Minibinder design against a YbjN domain-containing protein

The binder covers a largely helical surface of a YbjN domain-containing protein from an Alphaproteobacteria bacterium. All complexes here are computer models, and all binding outcomes are predictions drawn from them, not measurements.

Target sequence: MVSRTEIVEKGLNPLDSVEEILSEQNWVFDRTDDDCLTVQVKGRTCNYRLFFIWQKNLSAMQFTCEYDMAVRSENMVLASSSLMDMNEESWMGHFEIARKTHIPAYRQTCLMKGYEFHECSAYFEDLIDISLAHCERFYPVFHLLSCMQPANSEHLSLALMETAGES

Starting binder, 78 residues: MLLIIDRELFGYPFQIVRLGDPDPESLLVYYVYPAGDDEELKEKVGLFVLENVKPDSSVEEVVELVKNYLRENFPEFQ

Modelled complex:
Amino acid sequence: MVSRTEIVEKGLNPLDSVEEILSEQNWVFDRTDDDCLTVQVKGRTCNYRLFFIWQKNLSAMQFTCEYDMAVRSENMVLASSSLMDMNEESWMGHFEIARKTHIPAYRQTCLMKGYEFHECSAYFEDLIDISLAHCERFYPVFHLLSCMQPANSEHLSLALMETAGES
Amino acid sequence: MLLIIDRELFGYPFQIVRLGDPDPESLLVYYVYPAGDDEELKEKVGLFVLENVKPDSSVEEVVELVKNYLRENFPEFQ
Repeated sequence: MVSRTEIVEKGLNPLDSVEEILSEQNWVFDRTDDDCLTVQVKGRTCNYRLFFIWQKNLSAMQFTCEYDMAVRSENMVLASSSLMDMNEESWMGHFEIARKTHIPAYRQTCLMKGYEFHECSAYFEDLIDISLAHCERFYPVFHLLSCMQPANSEHLSLALMETAGES
Repeated sequence: MLLIIDRELFGYPFQIVRLGDPDPESLLVYYVYPAGDDEELKEKVGLFVLENVKPDSSVEEVVELVKNYLRENFPEFQ
């Protein structure tokens, strides 16, 4: 008889299954405590920092994939509009820009109740791949928003006026 | 609407980006820069802007405008 064992019901930590996937792929990670794991990943477009934060009271894993750049303050209004377009295209997760640091990130919260250990591993493997693909897809947007200079603001201001529909 | 166009031009990868939602009757702005790993090309060409693009321009019409800009401003592009 094959027994089905839920990872949360048994009090297991899903970060252990994340560690298995990362170790299997020879990725370097840092388990900073029982509830937090960080990874540095070299992508095709930039370096990413992944965060897995286990919220045991909620039975939820909070996943974040941060870009290694910051949106310039003068571009934040245009960035907000661009986020709307990107998130409308995203079938899973969402993009955000941290208000204090202006660092863009992809985020997904995962409810882990009802999952077995091997289901968690397969899920997180897919989540990492999907998140990196999304981040690589939209890297051009954040790259542009991080490096457009105030000296070119005349062109940017015209585009923002047309985008917002104001005269 | 956001639009990202990836094209290899003159043997080098470029990205062509439109950030704003177009007003159907307004002229559009595209931001263009070399992509990929060639740091010398990135520094030489940098970011440039195509202004006053008609909102009904096709992707291929925009790409041709980019190619013409590159030919006019950088003699190594034919």

At the start, binder L2 lies against target D85, F138 and V141, with I4 nearby. Binder Q15 meets target P140, while binder V17, L19, Y31 and L47 surround target L144. Each step makes one or more swaps in the template, the best design so far, and is compared with it.

Predicted binding after L19Q+L47M is much weaker, and the model finds no convincing pose. Binder loop residue L19 normally rests on target L78, V141, L144 and M148, and L47 on target L144. Polar glutamine probably suits that greasy patch poorly, though the paired swaps cannot be separated.

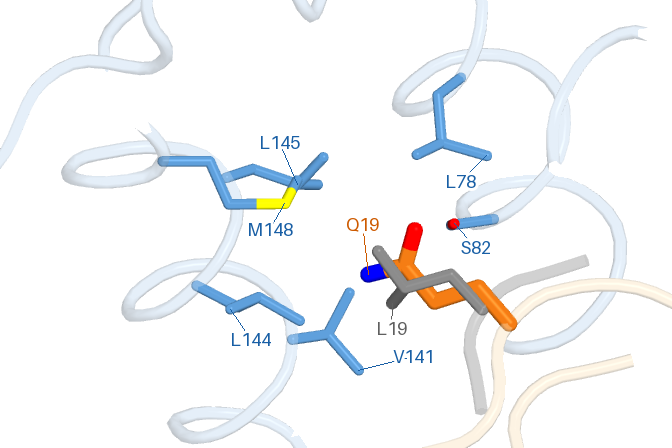
L19Q laid onto the earlier pose near target L78, V141, L144 and M148, with the old side chain gray, the new one orange and target residues blue. Here and below, any dashes link polar atoms that lie close in one sampled model; the description keeps to bonds found in a majority of the models.

Binding to the target under Y33F is predicted to improve. On the binder's third strand, Y33 only grazes target P140 and H143, whereas F33 settles against both in a shifted pose. Shedding the hydroxyl may let the ring sit closer. Y33F enters the template.

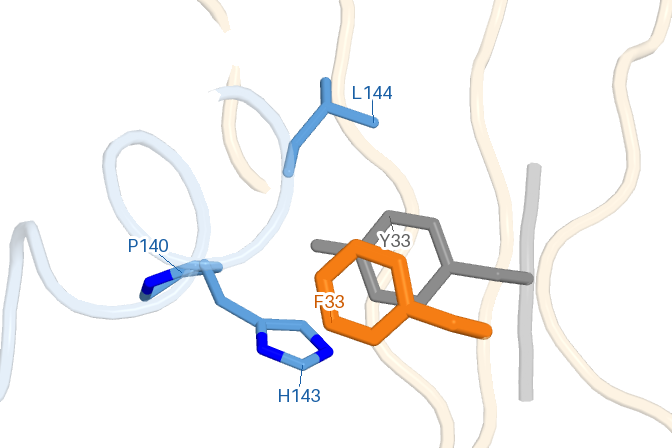
Y33F with target P140, H143 and L144.

Computed against the template, L2M is flat for binding. In the binder's N-terminal loop, methionine keeps leucine's packing on target D85, M86, F138 and V141. As the pose shifts, it adds target S82 but loses the backbone hydrogen bond to D85, perhaps an even trade. L2 stays.

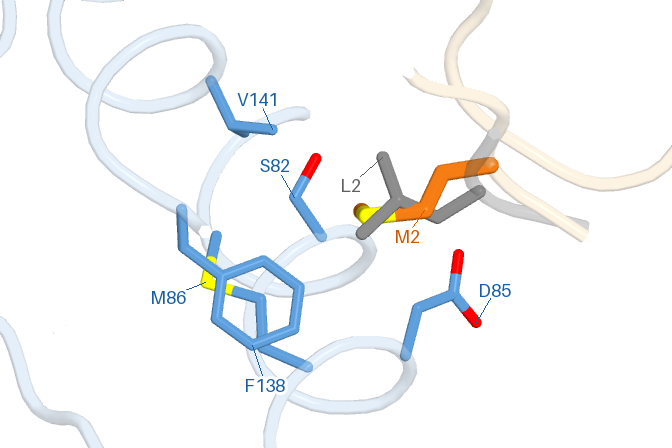
L2M with target S82, D85, M86, F138 and V141.

After V29I, the binder is expected to hold the target about as tightly as the template does. V29, on the third strand, has no lasting target contact, and isoleucine merely brushes target H155 in a shifted pose. The extra methyl seems to have little to reach, and the swap is set aside.

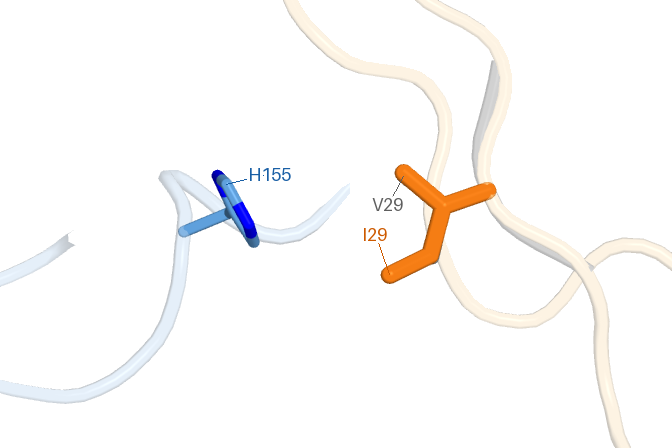
V29I near target H155, with the old binder laid onto the new pose.

With M1S, predicted binding goes down sharply, and no reliable pose emerges. Binder M1, at the tip of the chain, only skims target D85, so its contacts do not explain the loss. M1 stays.

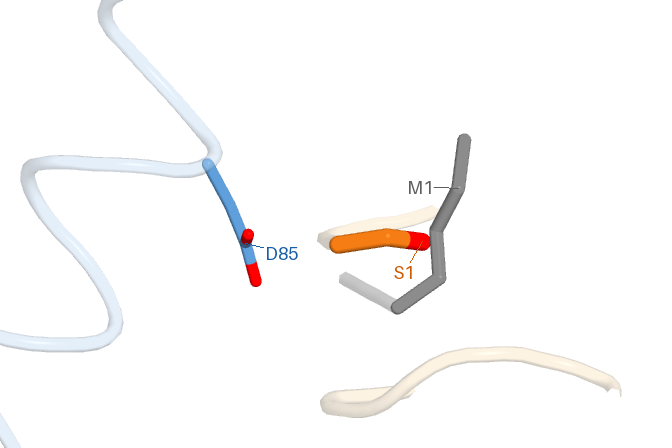
M1S laid onto the earlier pose beside target D85.

The double swap F33H+L47Y in the binder weakens modelled binding, and the pose is different. Binder H33 hydrogen-bonds to target Y139 and keeps H143 but loses P140. Binder Y47 extends beyond target L144 to C147 and Q149, with a backbone hydrogen bond to Q149. The new bonds may not repay the lost ring packing, but neither swap can be singled out. Both are dropped.

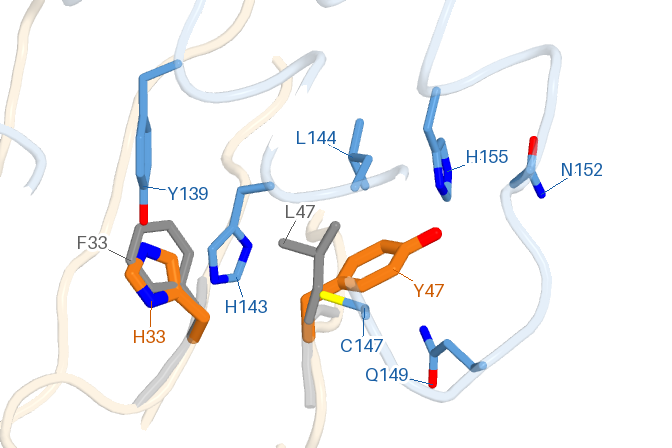
F33H+L47Y with target Y139, H143, L144, C147 and Q149, the old binder laid onto the new pose.

Predicted binding after L2R is far weaker, with no dependable pose. Although target D85 is acidic, binder L2 also nestles against nonpolar target M86, F138 and V141, where a charged group is probably costly to bury. L2 stays.

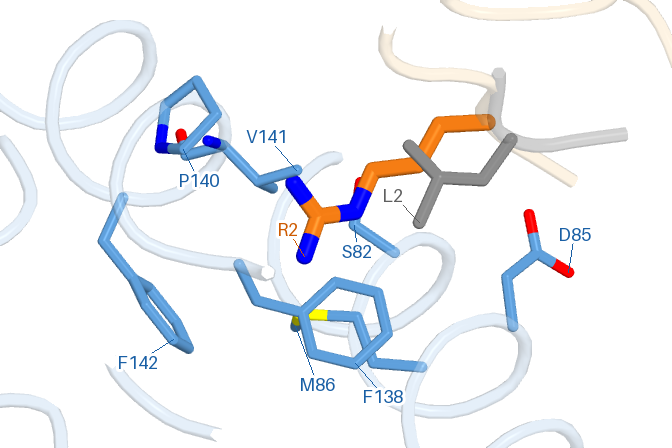
L2R laid onto the earlier pose among target D85, M86, F138 and V141.

Under L2A, computed binding to the target is severely impaired. Alanine barely reaches target D85 and V141, loses M86 and F138, and gives up the backbone hydrogen bond. The pose shifts and binder M1 moves against D85, apparently without making up the loss. This site seems to need bulk as well as hydrophobicity, and L2 remains.

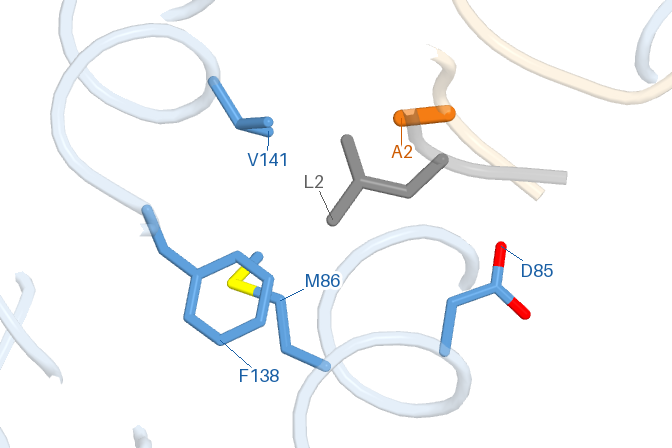
L2A with target D85, M86, F138 and V141.

Set against the template, L19F+V29I is computed to be positive for binding. Binder L19 touches target L78 and L144 in the template, and the larger F19 also covers L145 and M148. The pose shifts, bringing binder F33 onto target L144. Since I29 has no steady contact and was neutral alone, the gain probably comes from the ring filling this hydrophobic patch. Both swaps are carried forward.

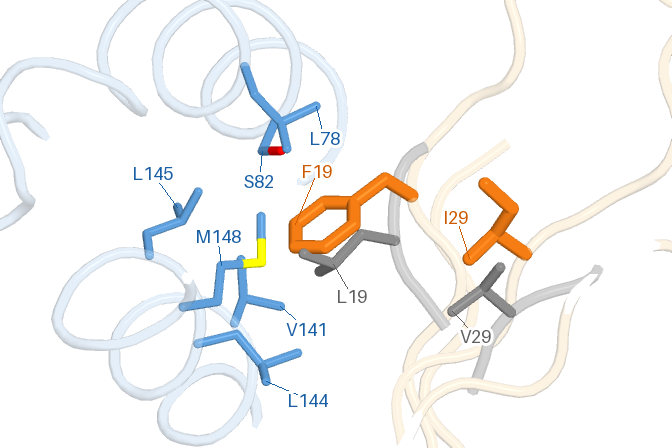
L19F+V29I with target L78, L144, L145 and M148.

After Q15R+L47D, the binder is predicted to hold on far more loosely than the template does, and its pose shifts. On the second strand, R15 keeps glutamine's contact with target P140 and hydrogen-bonds to the backbone of target E136, but sits near the like charge of target R44. Binder D47 trades packing on target L144 for a hydrogen bond to target H143. Repulsion, lost packing or both could be responsible. Neither swap is kept.

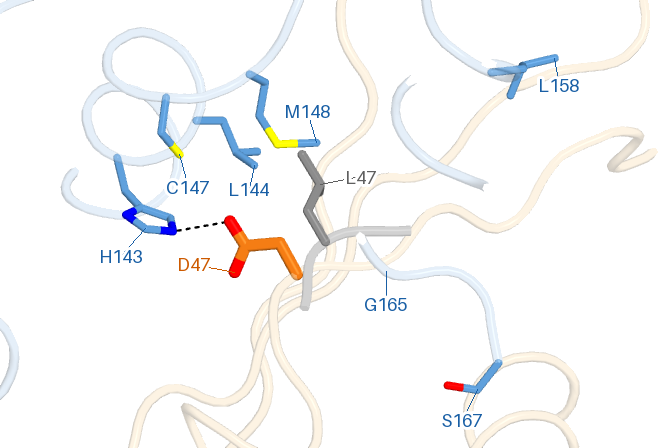
L47D with target H143, L144, C147 and M148.

With Q15Y, expected binding goes up. Binder Q15 rests on target P140, while tyrosine spans both P140 and target Y139. Binder L2 also picks up target M86 again. A broad ring plausibly suits the adjacent aromatic and proline surfaces better than an amide does. Y15 joins the template.

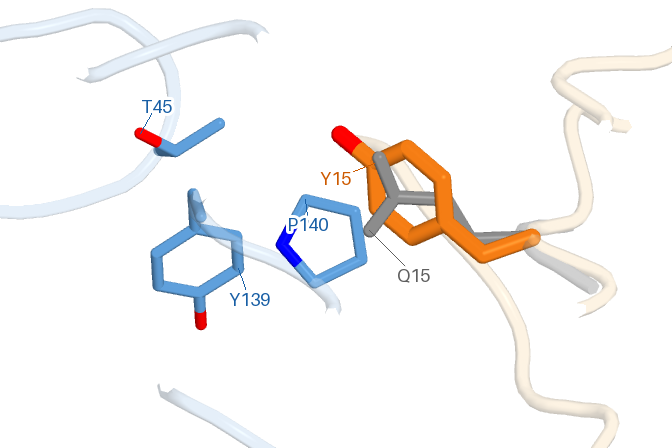
Q15Y with target T45, Y139 and P140.

On the binder's third strand, Y31F leaves predicted binding as is. Both rings lie on target L144 and M148, and phenylalanine adds target L156 with no evident benefit. The hydroxyl appears dispensable here, but the template keeps Y31.

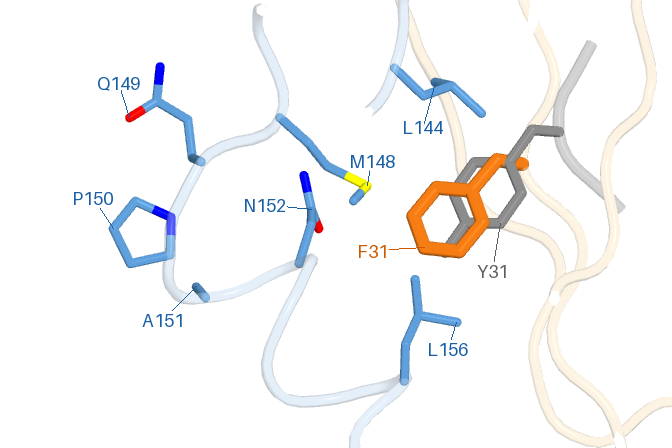
Y31F with target L144, M148 and L156.

Modelled binding after F19Q+F33Y is much weaker, with no credible pose. The swaps replace the binder ring covering target L78, L144, L145 and M148 with an amide, and restore the hydroxyl beside target P140 and H143. Tyrosine at binder position 33 was compatible with a pose in the starting design, so Q19 is the likelier cause, though it is never tested alone. Both phenylalanines stay.

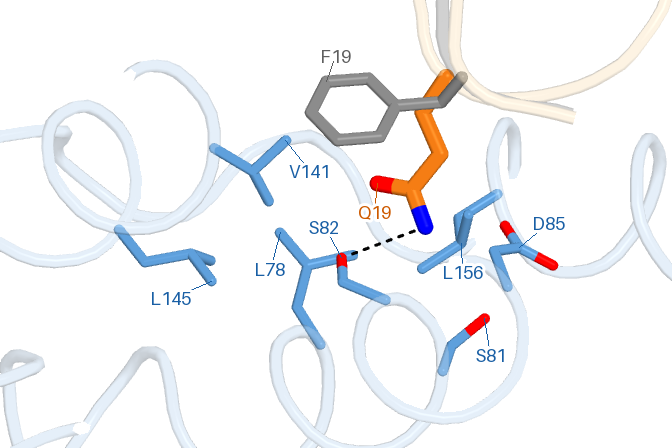
F19Q with target L78, S82, V141 and L145.

Binding under V17P is predicted to be badly impaired, and the model cannot place the binder with confidence. V17 sits in the binder's second strand against target L144. Proline lacks a backbone NH and fits strands poorly, so it may distort the sheet that presents the binding residues. V17 stays.

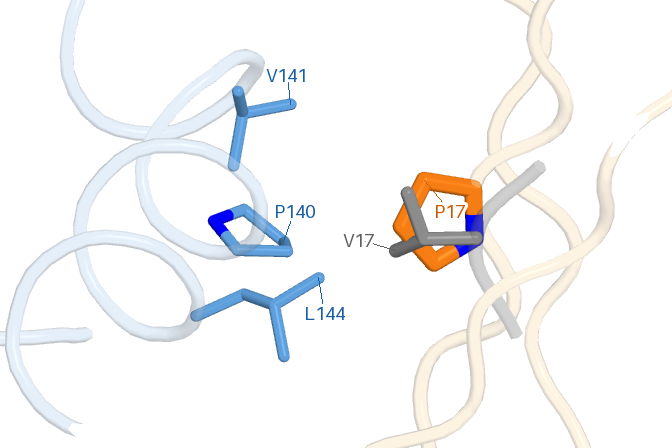
V17P with target P140, V141 and L144.

Compared with the template, M1R computes as flat for binding. Binder M1 lightly touches target D85 and E88, and arginine forms salt bridges with both. Such pairs at a flexible terminus may gain little over contact with water. M1 is retained.

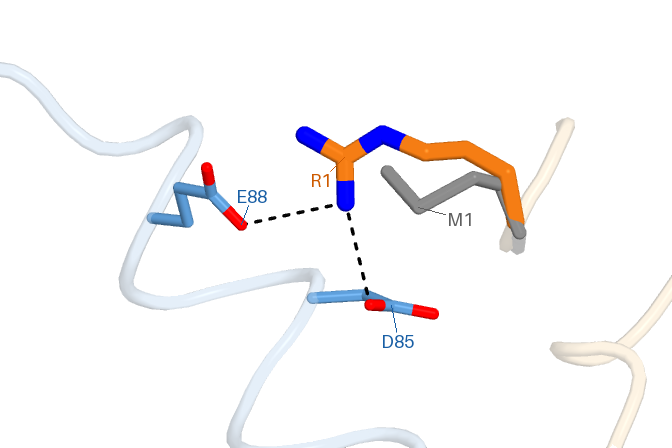
M1R with target D85 and E88.

After L2I+F33L, the binder is expected to grip the target much more loosely than the template does. Binder I2 keeps target D85 and V141 and gains S82, but loses M86 and the backbone hydrogen bond. Binder L33 keeps target H143 and L144 but loses P140. Both side chains remain hydrophobic, which suggests shape matters, though the blame cannot be divided. Neither swap is kept.

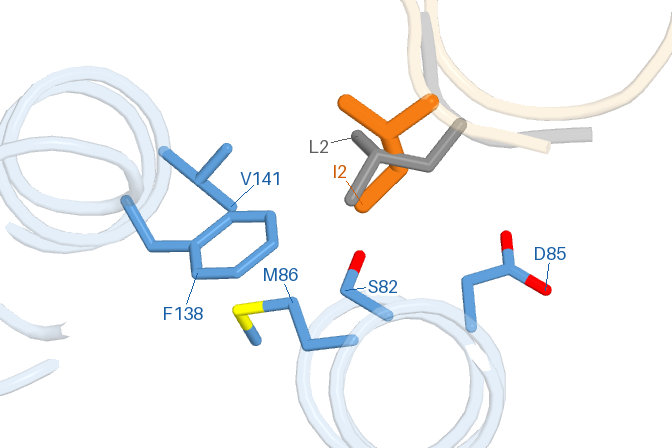
L2I with target S82, D85, M86, F138 and V141.

The best design overall carries Q15Y+L19F+V29I+Y33F. It has a confidently modelled interface and is predicted to bind far better than the start.

Final binder: MLLIIDRELFGYPFYIVRFGDPDPESLLIYYVFPAGDDEELKEKVGLFVLENVKPDSSVEEVVELVKNYLRENFPEFQ

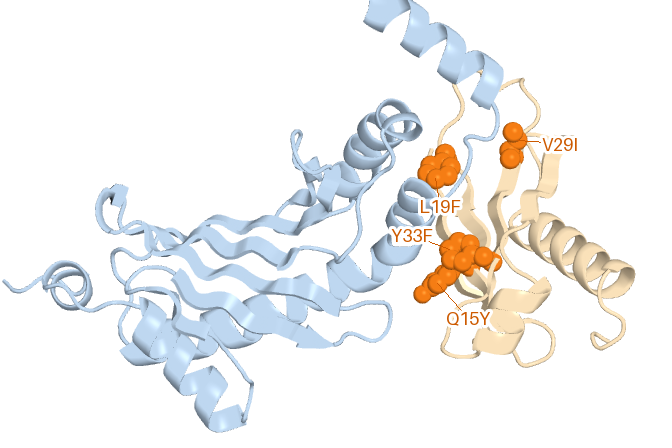
The whole final complex, with the target pale blue, the binder pale orange and side chains that differ from the start as orange spheres.

The predictions favor well-fitted hydrophobic side chains across this target's helical face. At binder position 2, they favor leucine or methionine against target D85, M86 and V141. They also favor rings: tyrosine at binder 15 over target Y139 and P140, phenylalanine at 33 over target P140, H143 and L144, and phenylalanine at 19 over target L78, L144, L145 and M148. Binder V17, L47 and either tyrosine or phenylalanine at 31 complete the cover of target L144, while binder I4 rests on target F138 and V141. Binder position 29 accepts valine or isoleucine, and position 1 methionine or arginine.

The predictions disfavor alanine or arginine at binder position 2, proline at 17 and serine at 1. Glutamine at 19, arginine at 15, isoleucine at 2, histidine or leucine at 33 and the replacements for L47 are also suspect, though each appears only in paired swaps. No design that adds hydrogen bonds or salt bridges is predicted to bind better, whereas every predicted gain comes with fuller packing by an aromatic ring.